# Designing a minibinder for a Dipteronia pentatricopeptide repeat protein

The target is a pentatricopeptide repeat-containing protein from Dipteronia, possibly one domain of it.

Target sequence: MHLFTVIQSTEIFRRHYQMVEQGIHPDKMTYNSLILGHLREGKLSKVEDLVSDMKINGLNPKADTYNILVKGFCELNNFGEAYIWYREMFENGFLPSHSICNELATGLKREGRLKEAQIISSEMSIKGMDVM

Starting binder: PSEEEKKEALEILEKIAEILPKLFLEALEEYFKARKEGDKEKAEKAKEALKILLAGLEAVEKAILAIIS

The predicted pose of the binder on its target:
Amino acid sequence: MHLFTVIQSTEIFRRHYQMVEQGIHPDKMTYNSLILGHLREGKLSKVEDLVSDMKINGLNPKADTYNILVKGFCELNNFGEAYIWYREMFENGFLPSHSICNELATGLKREGRLKEAQIISSEMSIKGMDVM
Amino acid sequence: PSEEEKKEALEILEKIAEILPKLFLEALEEYFKARKEGDKEKAEKAKEALKILLAGLEAVEKAILAIIS
């Protein structure tokens, strides 16, 4: 819903301004907002820089950050980059939602990247998820 | 206002709602960069931009709510 999205966005930006007013350093919510903004504009090197900066500042990505990355690259039809972030997510003990995993596996299959799609299916089966 | 006028107003507000978040995030990045570099003047300019952009986002939210209520 477009209205619901606008209301959520305004509250997030209000919280960011309050953080600035109080002199507080960027938190995970701030990095997620910046990452999402650059993803929507296709600024991929900026996304990588933000994740790196996030880690340097001790704010290790978790499921929410990884879901933004994997889903975002799937929406851009960049399934190769989405798979790279899926690998990092999985290696850090997180797994995307069932729908995101299916979207990524389907996209990889469509591009002929069958080994990568099979890896996702195998890893989802180990975790009790059904790919497709 | 007519339903057509409401539709036209919402289309304009949607375009503004797409632009303001982008500008806000750019100013936010500039603020933290200026803070890290110790550039107090640049940080204050970015903070003022954030204040203005937040006011704009709040105004758009209020306008949308008024139309759909």

All structures and binding effects here are computed rather than measured, so any of them may be mistaken.

## Along the binder's two helices

If I introduce E14N/E29K into the binder's first helix, does predicted binding go down? Yes, it drops sharply. Binder E14 only grazes target H2, whereas binder E29 rests against target H38 and hydrogen-bonds to it. The mutant cannot be placed on the target with confidence. Lysine cannot accept a hydrogen bond as glutamate can, which may matter, but the two mutations are not separated. The starting design remains the incumbent, our best so far.

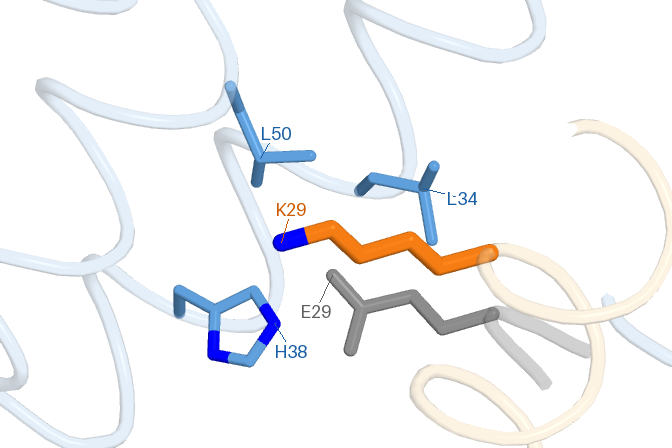
E29K beside target L34, H38 and L50, with the old side chain gray, the new one orange and target residues blue. Each close-up shows one of several predicted models, with close polar atoms joined by dashes; the description keeps to bonds found in a majority of the models.

Does L65I, near the end of the second helix, loosen the modelled hold on the target? No, the hold is about the same. The leucine only brushes target I7, and the isoleucine finds no lasting contact, so there seems to be little to lose. We keep the incumbent.

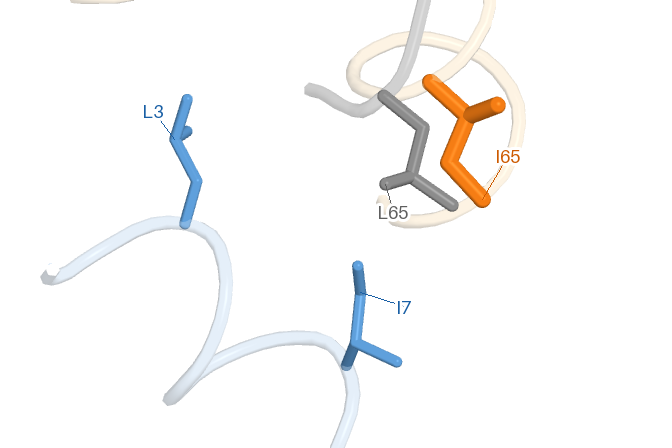
L65I beside target L3 and I7.

With L25N, in the first helix, does the binder become less sticky? No, it is predicted to be about equally sticky. Leucine lies against target F13, S33 and L34, while asparagine keeps only L34. Binder K22 also loses its salt bridge to target E41, and binder I64 picks up target I7. Perhaps that gain offsets the losses, but the mutation is not carried forward.

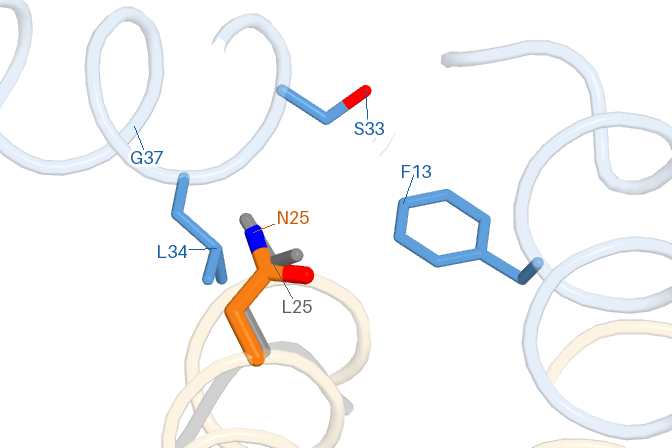
L25N with target F13, S33, L34 and G37.

Is F32W/L50N likely to make the binder stickier? No, we expect it to be less sticky. On the first helix, tryptophan keeps phenylalanine's contact with target P26 but trades target M19 for the loop residues I24 and H25. On the second, asparagine keeps target Y17 and loses V20, although binder F24 now reaches that tyrosine too. A polar amide is plausibly a poor partner for valine, but either mutation could be responsible.

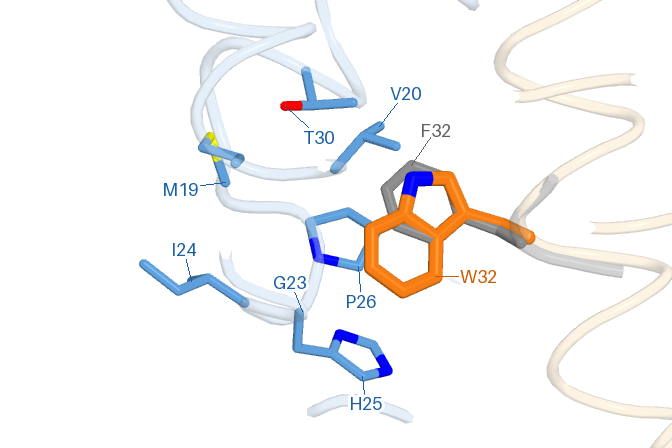
F32W with target M19, I24, H25 and P26.

## Around target F13

Would I12T/P21Q count as an affinity-maturing change? Yes, predicted affinity rises, and this mutant becomes the incumbent. Both positions are in the binder's first helix, where residue 12 has no stable target contact before or after. Glutamine 21 keeps proline's packing against target F13 and adds a hydrogen bond to the backbone of target Q8. Proline cannot donate a hydrogen bond and tends to strain a helix, so its replacement is an attractive explanation, though I12T may contribute.

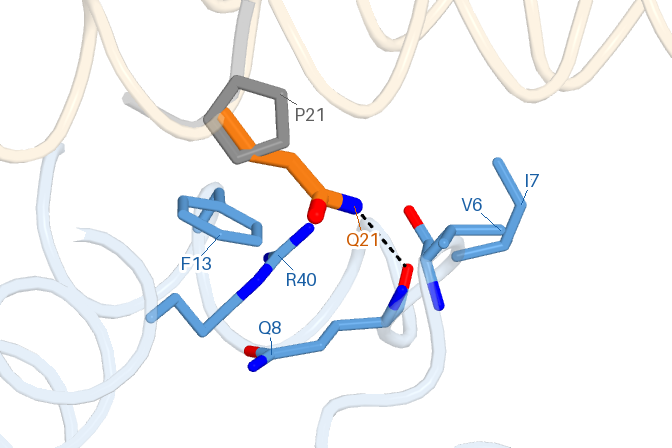
P21Q with target V6, I7, Q8, F13 and R40.

Does F24V/L57F favor binding or disfavor it? The prediction disfavors it. Shrinking binder residue 24 keeps target F13 but gives up H16. Enlarging residue 57, on the second helix, extends its reach from target F13 to V6, S9 and T10. New hydrogen bonds even appear, from binder Q21 to target S9 and from binder R35 to the backbone of target I24. Added contacts need not mean a better fit: the lost ring may matter more, or the new one may crowd its neighbors.

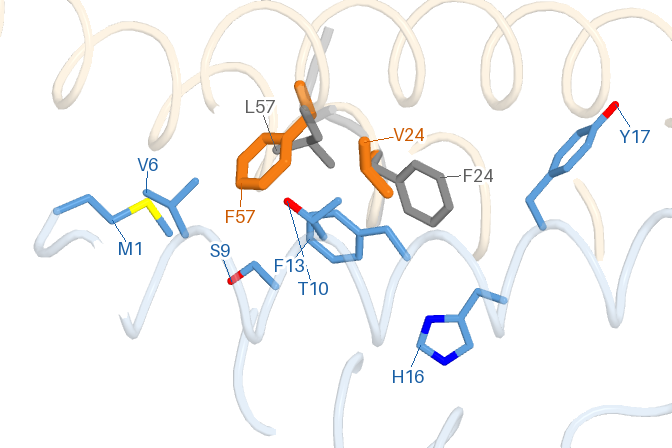
L57F and F24V with target V6, S9, T10, F13 and H16.

So if I introduce Q21L alone, does computed binding go down? Yes, it drops. Leucine touches target M1 and S9 as well as F13, but cannot make glutamine's hydrogen bond to the target Q8 backbone. Binder L54 and L57 also lose contact with target F13. This suggests that extra hydrophobic surface here does not repay the lost bond and disturbed packing.

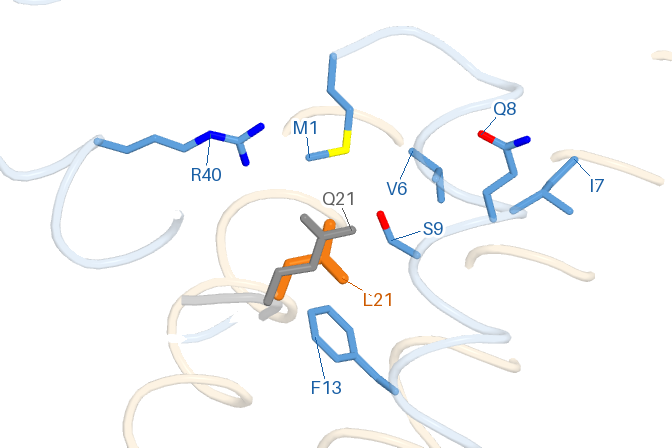
Q21L with target M1, Q8, S9 and F13.

Does L25F/L54V reduce how well the binder holds on? Yes, the predicted hold is reduced. Phenylalanine 25 meets target F13, S33 and L34, just as leucine does. Valine 54, on the second helix, keeps target R14 and Y17 but no longer reaches F13. The shorter side chain is a reasonable suspect, although a ring at 25 might fit less well against the same partners.

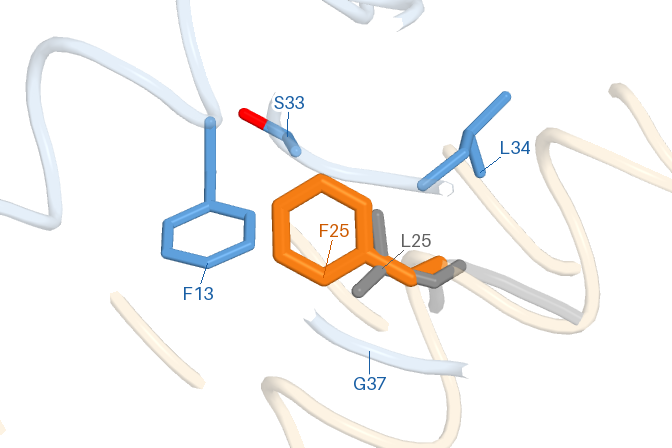
L25F with target F13, S33, L34 and G37.

## The first helix and its partners

With L25F/E29R, does the binder become less sticky? Yes, it is predicted to be far less sticky. In the incumbent, these positions cover target F13, S33, L34 and H38; the mutant has no reliable bound arrangement to inspect. Since L25F still allows one when paired with L54V, suspicion falls on E29R. As with E29K, a positive side chain replaces the glutamate that bonds to target H38.

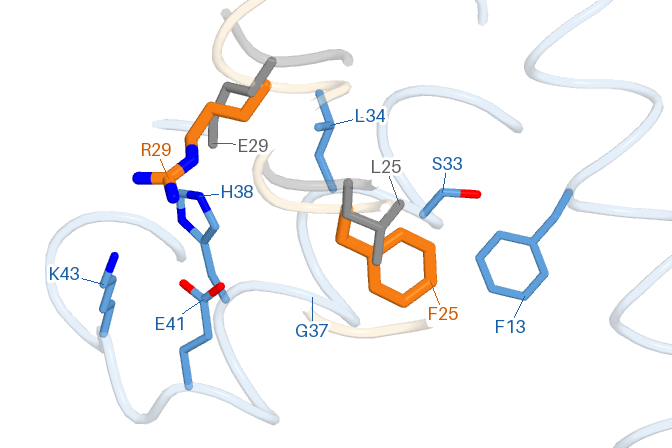
L25F and E29R with target F13, L34, H38, E41 and K43.

Is L25A likely to make the binder stickier? No, the expectation is a much less sticky binder. Alanine loses target F13 and S33 and scarcely reaches L34, while binder E14 gains a contact with target H2. Recall that asparagine is tolerated here in the starting design and stays packed against target L34. Reaching that leucine may therefore matter more than being hydrophobic.

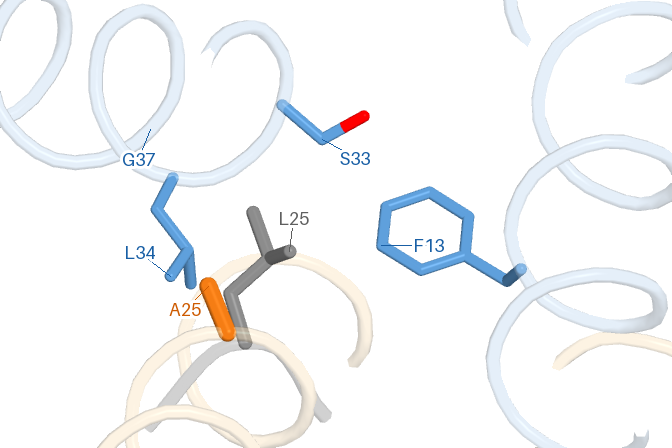
L25A with target F13, S33, L34 and G37.

Would A17E/F32D mature affinity? No, it severely erodes predicted affinity. Binder A17 lightly touches target V6 and I7, and binder F32 sits against target M19 and P26. Both mutations put a negative charge beside nonpolar side chains, where shedding water would probably be costly. With no trustworthy placement of the mutant, we cannot say which does more harm.

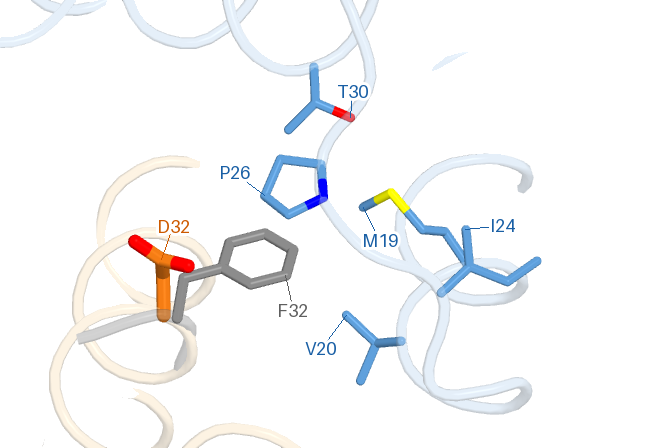
F32D, laid onto the earlier design's pose, with target M19, V20, I24, P26 and T30.

Does E14K/Q21D favor binding or disfavor it? It disfavors binding, as modelled. Binder residue 14 leaves target I7 to lie against M1 and hydrogen-bond to its backbone. Aspartate 21 keeps target F13 but loses the bond to Q8. Shorter than glutamine and lacking its amide donor, aspartate may fall short for the same reason as leucine, though E14K clouds the comparison.

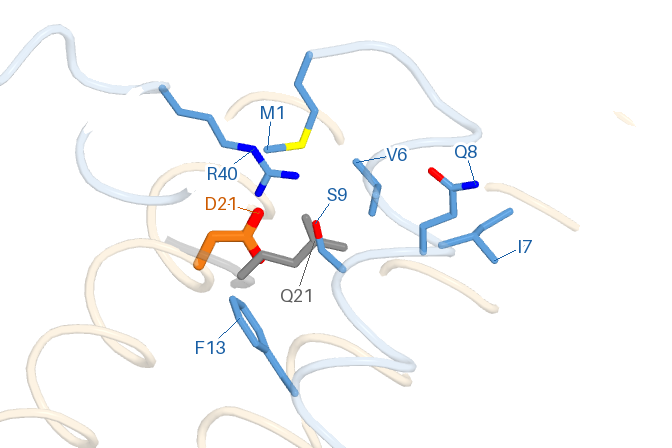
Q21D with target M1, Q8, S9 and F13.

If I introduce A17L/L25N, does binding go down? Yes, it is predicted to drop. Leucine 17 turns a light touch on target I7 into packing, while asparagine 25 again keeps target L34 and loses F13 and S33. L25N alone is roughly neutral in the starting design, so bulk at 17 may be the trouble. But the incumbent has since acquired I12T/P21Q, and the same mutation can behave differently in a new setting.

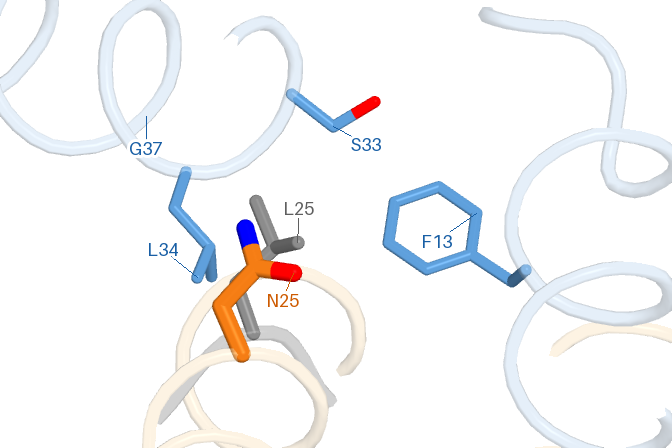
L25N with target F13, S33, L34 and G37.

## The target's Y17 helix and adjoining loop

Does Q21L/L54Y weaken the hold on the target? Yes, the computed hold is far weaker. Leucine 21 again gains target M1 and forfeits the bond to Q8. Tyrosine 54 keeps target F13, R14 and Y17 and adds a hydrogen bond to R14, yet binder L50 loses target Y17. Because Q21L alone costs less, L54Y appears to add harm, perhaps by crowding the packing nearby.

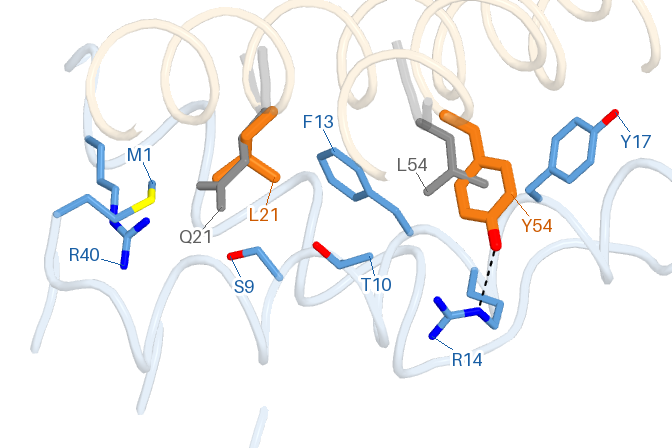
L54Y and Q21L with target M1, F13, R14 and Y17.

With F32Y, does the binder become less sticky? No, it is predicted to become stickier, and this mutant is the new incumbent. The ring stays on target P26 and exchanges M19 for T30, while binder R35 gains a hydrogen bond to the backbone of target I24. Tyrosine's hydroxyl may suit this partly polar edge, although no hydrogen bond from the hydroxyl itself is seen.

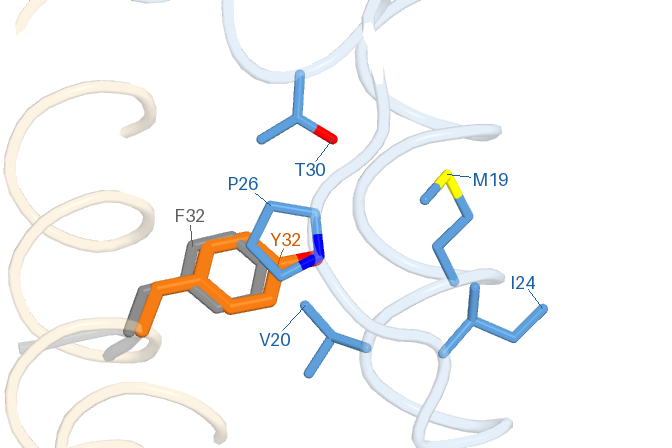
F32Y with target M19, I24, P26 and T30.

Is K36L/L50S likely to make the binder stickier? No, it is expected to be less sticky. Binder residue 36, late in the first helix, loses its salt bridge with target D53 and finds no steady replacement. Serine 50 loses target V20 and only skims Y17, which binder F24 now contacts. Either the missing charge pair or the missing hydrophobic packing could explain the decline.

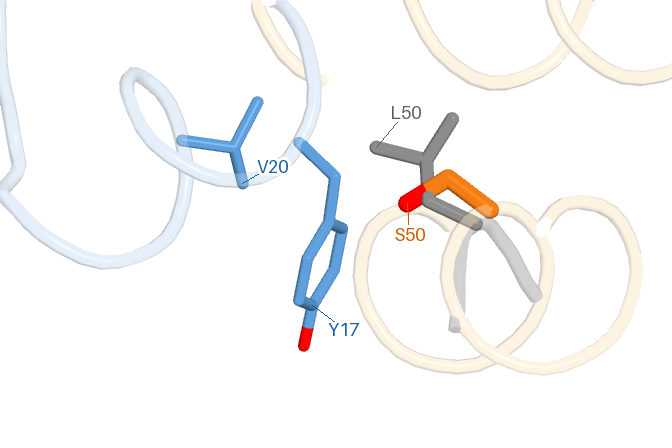
L50S with target Y17 and V20.

Would F24E be an affinity-maturing change? No, it erodes predicted affinity. Phenylalanine spans target F13 and H16, whereas glutamate keeps only F13. Valine loses the same contact in F24V/L57F, but here the mutation stands alone, which strengthens the inference that a broad aromatic face suits this spot.

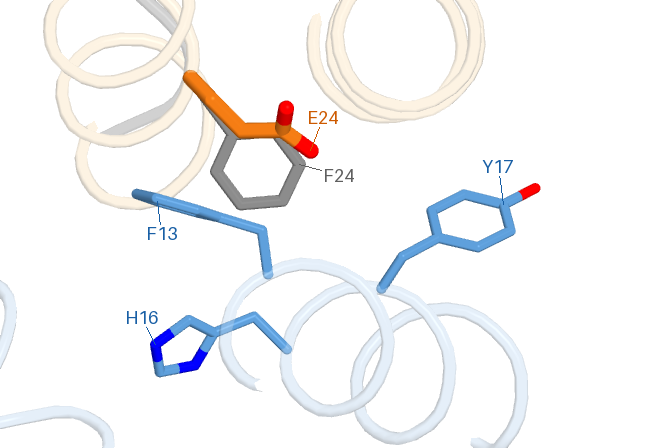
F24E with target F13, H16 and Y17.

## The whole interface

The best design carries I12T/P21Q/F32Y. It is predicted to bind far better than the start, with a confidently modelled interface.

Its sequence: PSEEEKKEALETLEKIAEILQKLFLEALEEYYKARKEGDKEKAEKAKEALKILLAGLEAVEKAILAIIS

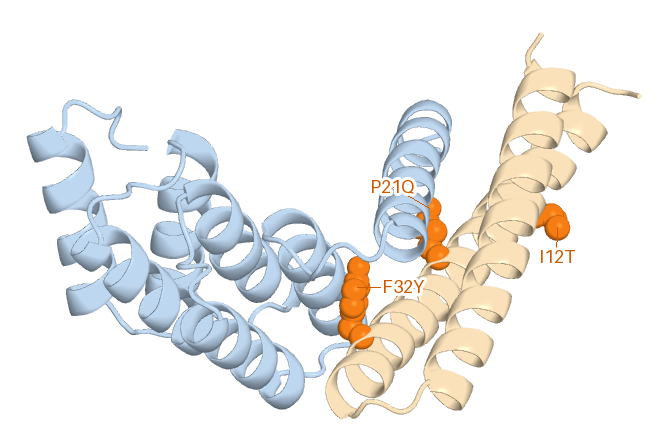
The final complex, with the target pale blue, the binder pale orange and side chains that differ from the start as orange spheres.

What does this target want from a binder? The predictions favor a largely hydrophobic center, with binder F24, L25, L54 and L57 gathered around target F13, and binder L50 against target Y17 and V20. Binder position 24 does best with its aromatic ring, and 25 seems to need enough length to reach target L34. Leucine is preferred at 50, 54 and 57, though that evidence comes from paired mutations.

At binder position 21, the predictions favor glutamine. Its bond to the target Q8 backbone is absent from the final model, so that bond may not be the whole reason. At 32 they favor tyrosine, lying against target P26 and T30, with binder R35 bonding to the nearby target loop.

Around this center, the favored design keeps binder E29 bonded to target H38. It also keeps salt bridges from binder K22 to target E41, binder K36 to target D53, and binder E58 and E61 to target R14, though none of these residues is mutated alone.

The predictions argue against alanine at binder position 25, leucine at 21 and glutamate at 24. More tentatively, they warn against a positive charge at 29, acids at 17 and 32 together, small polar residues at 50 and bulky rings at 54 or 57.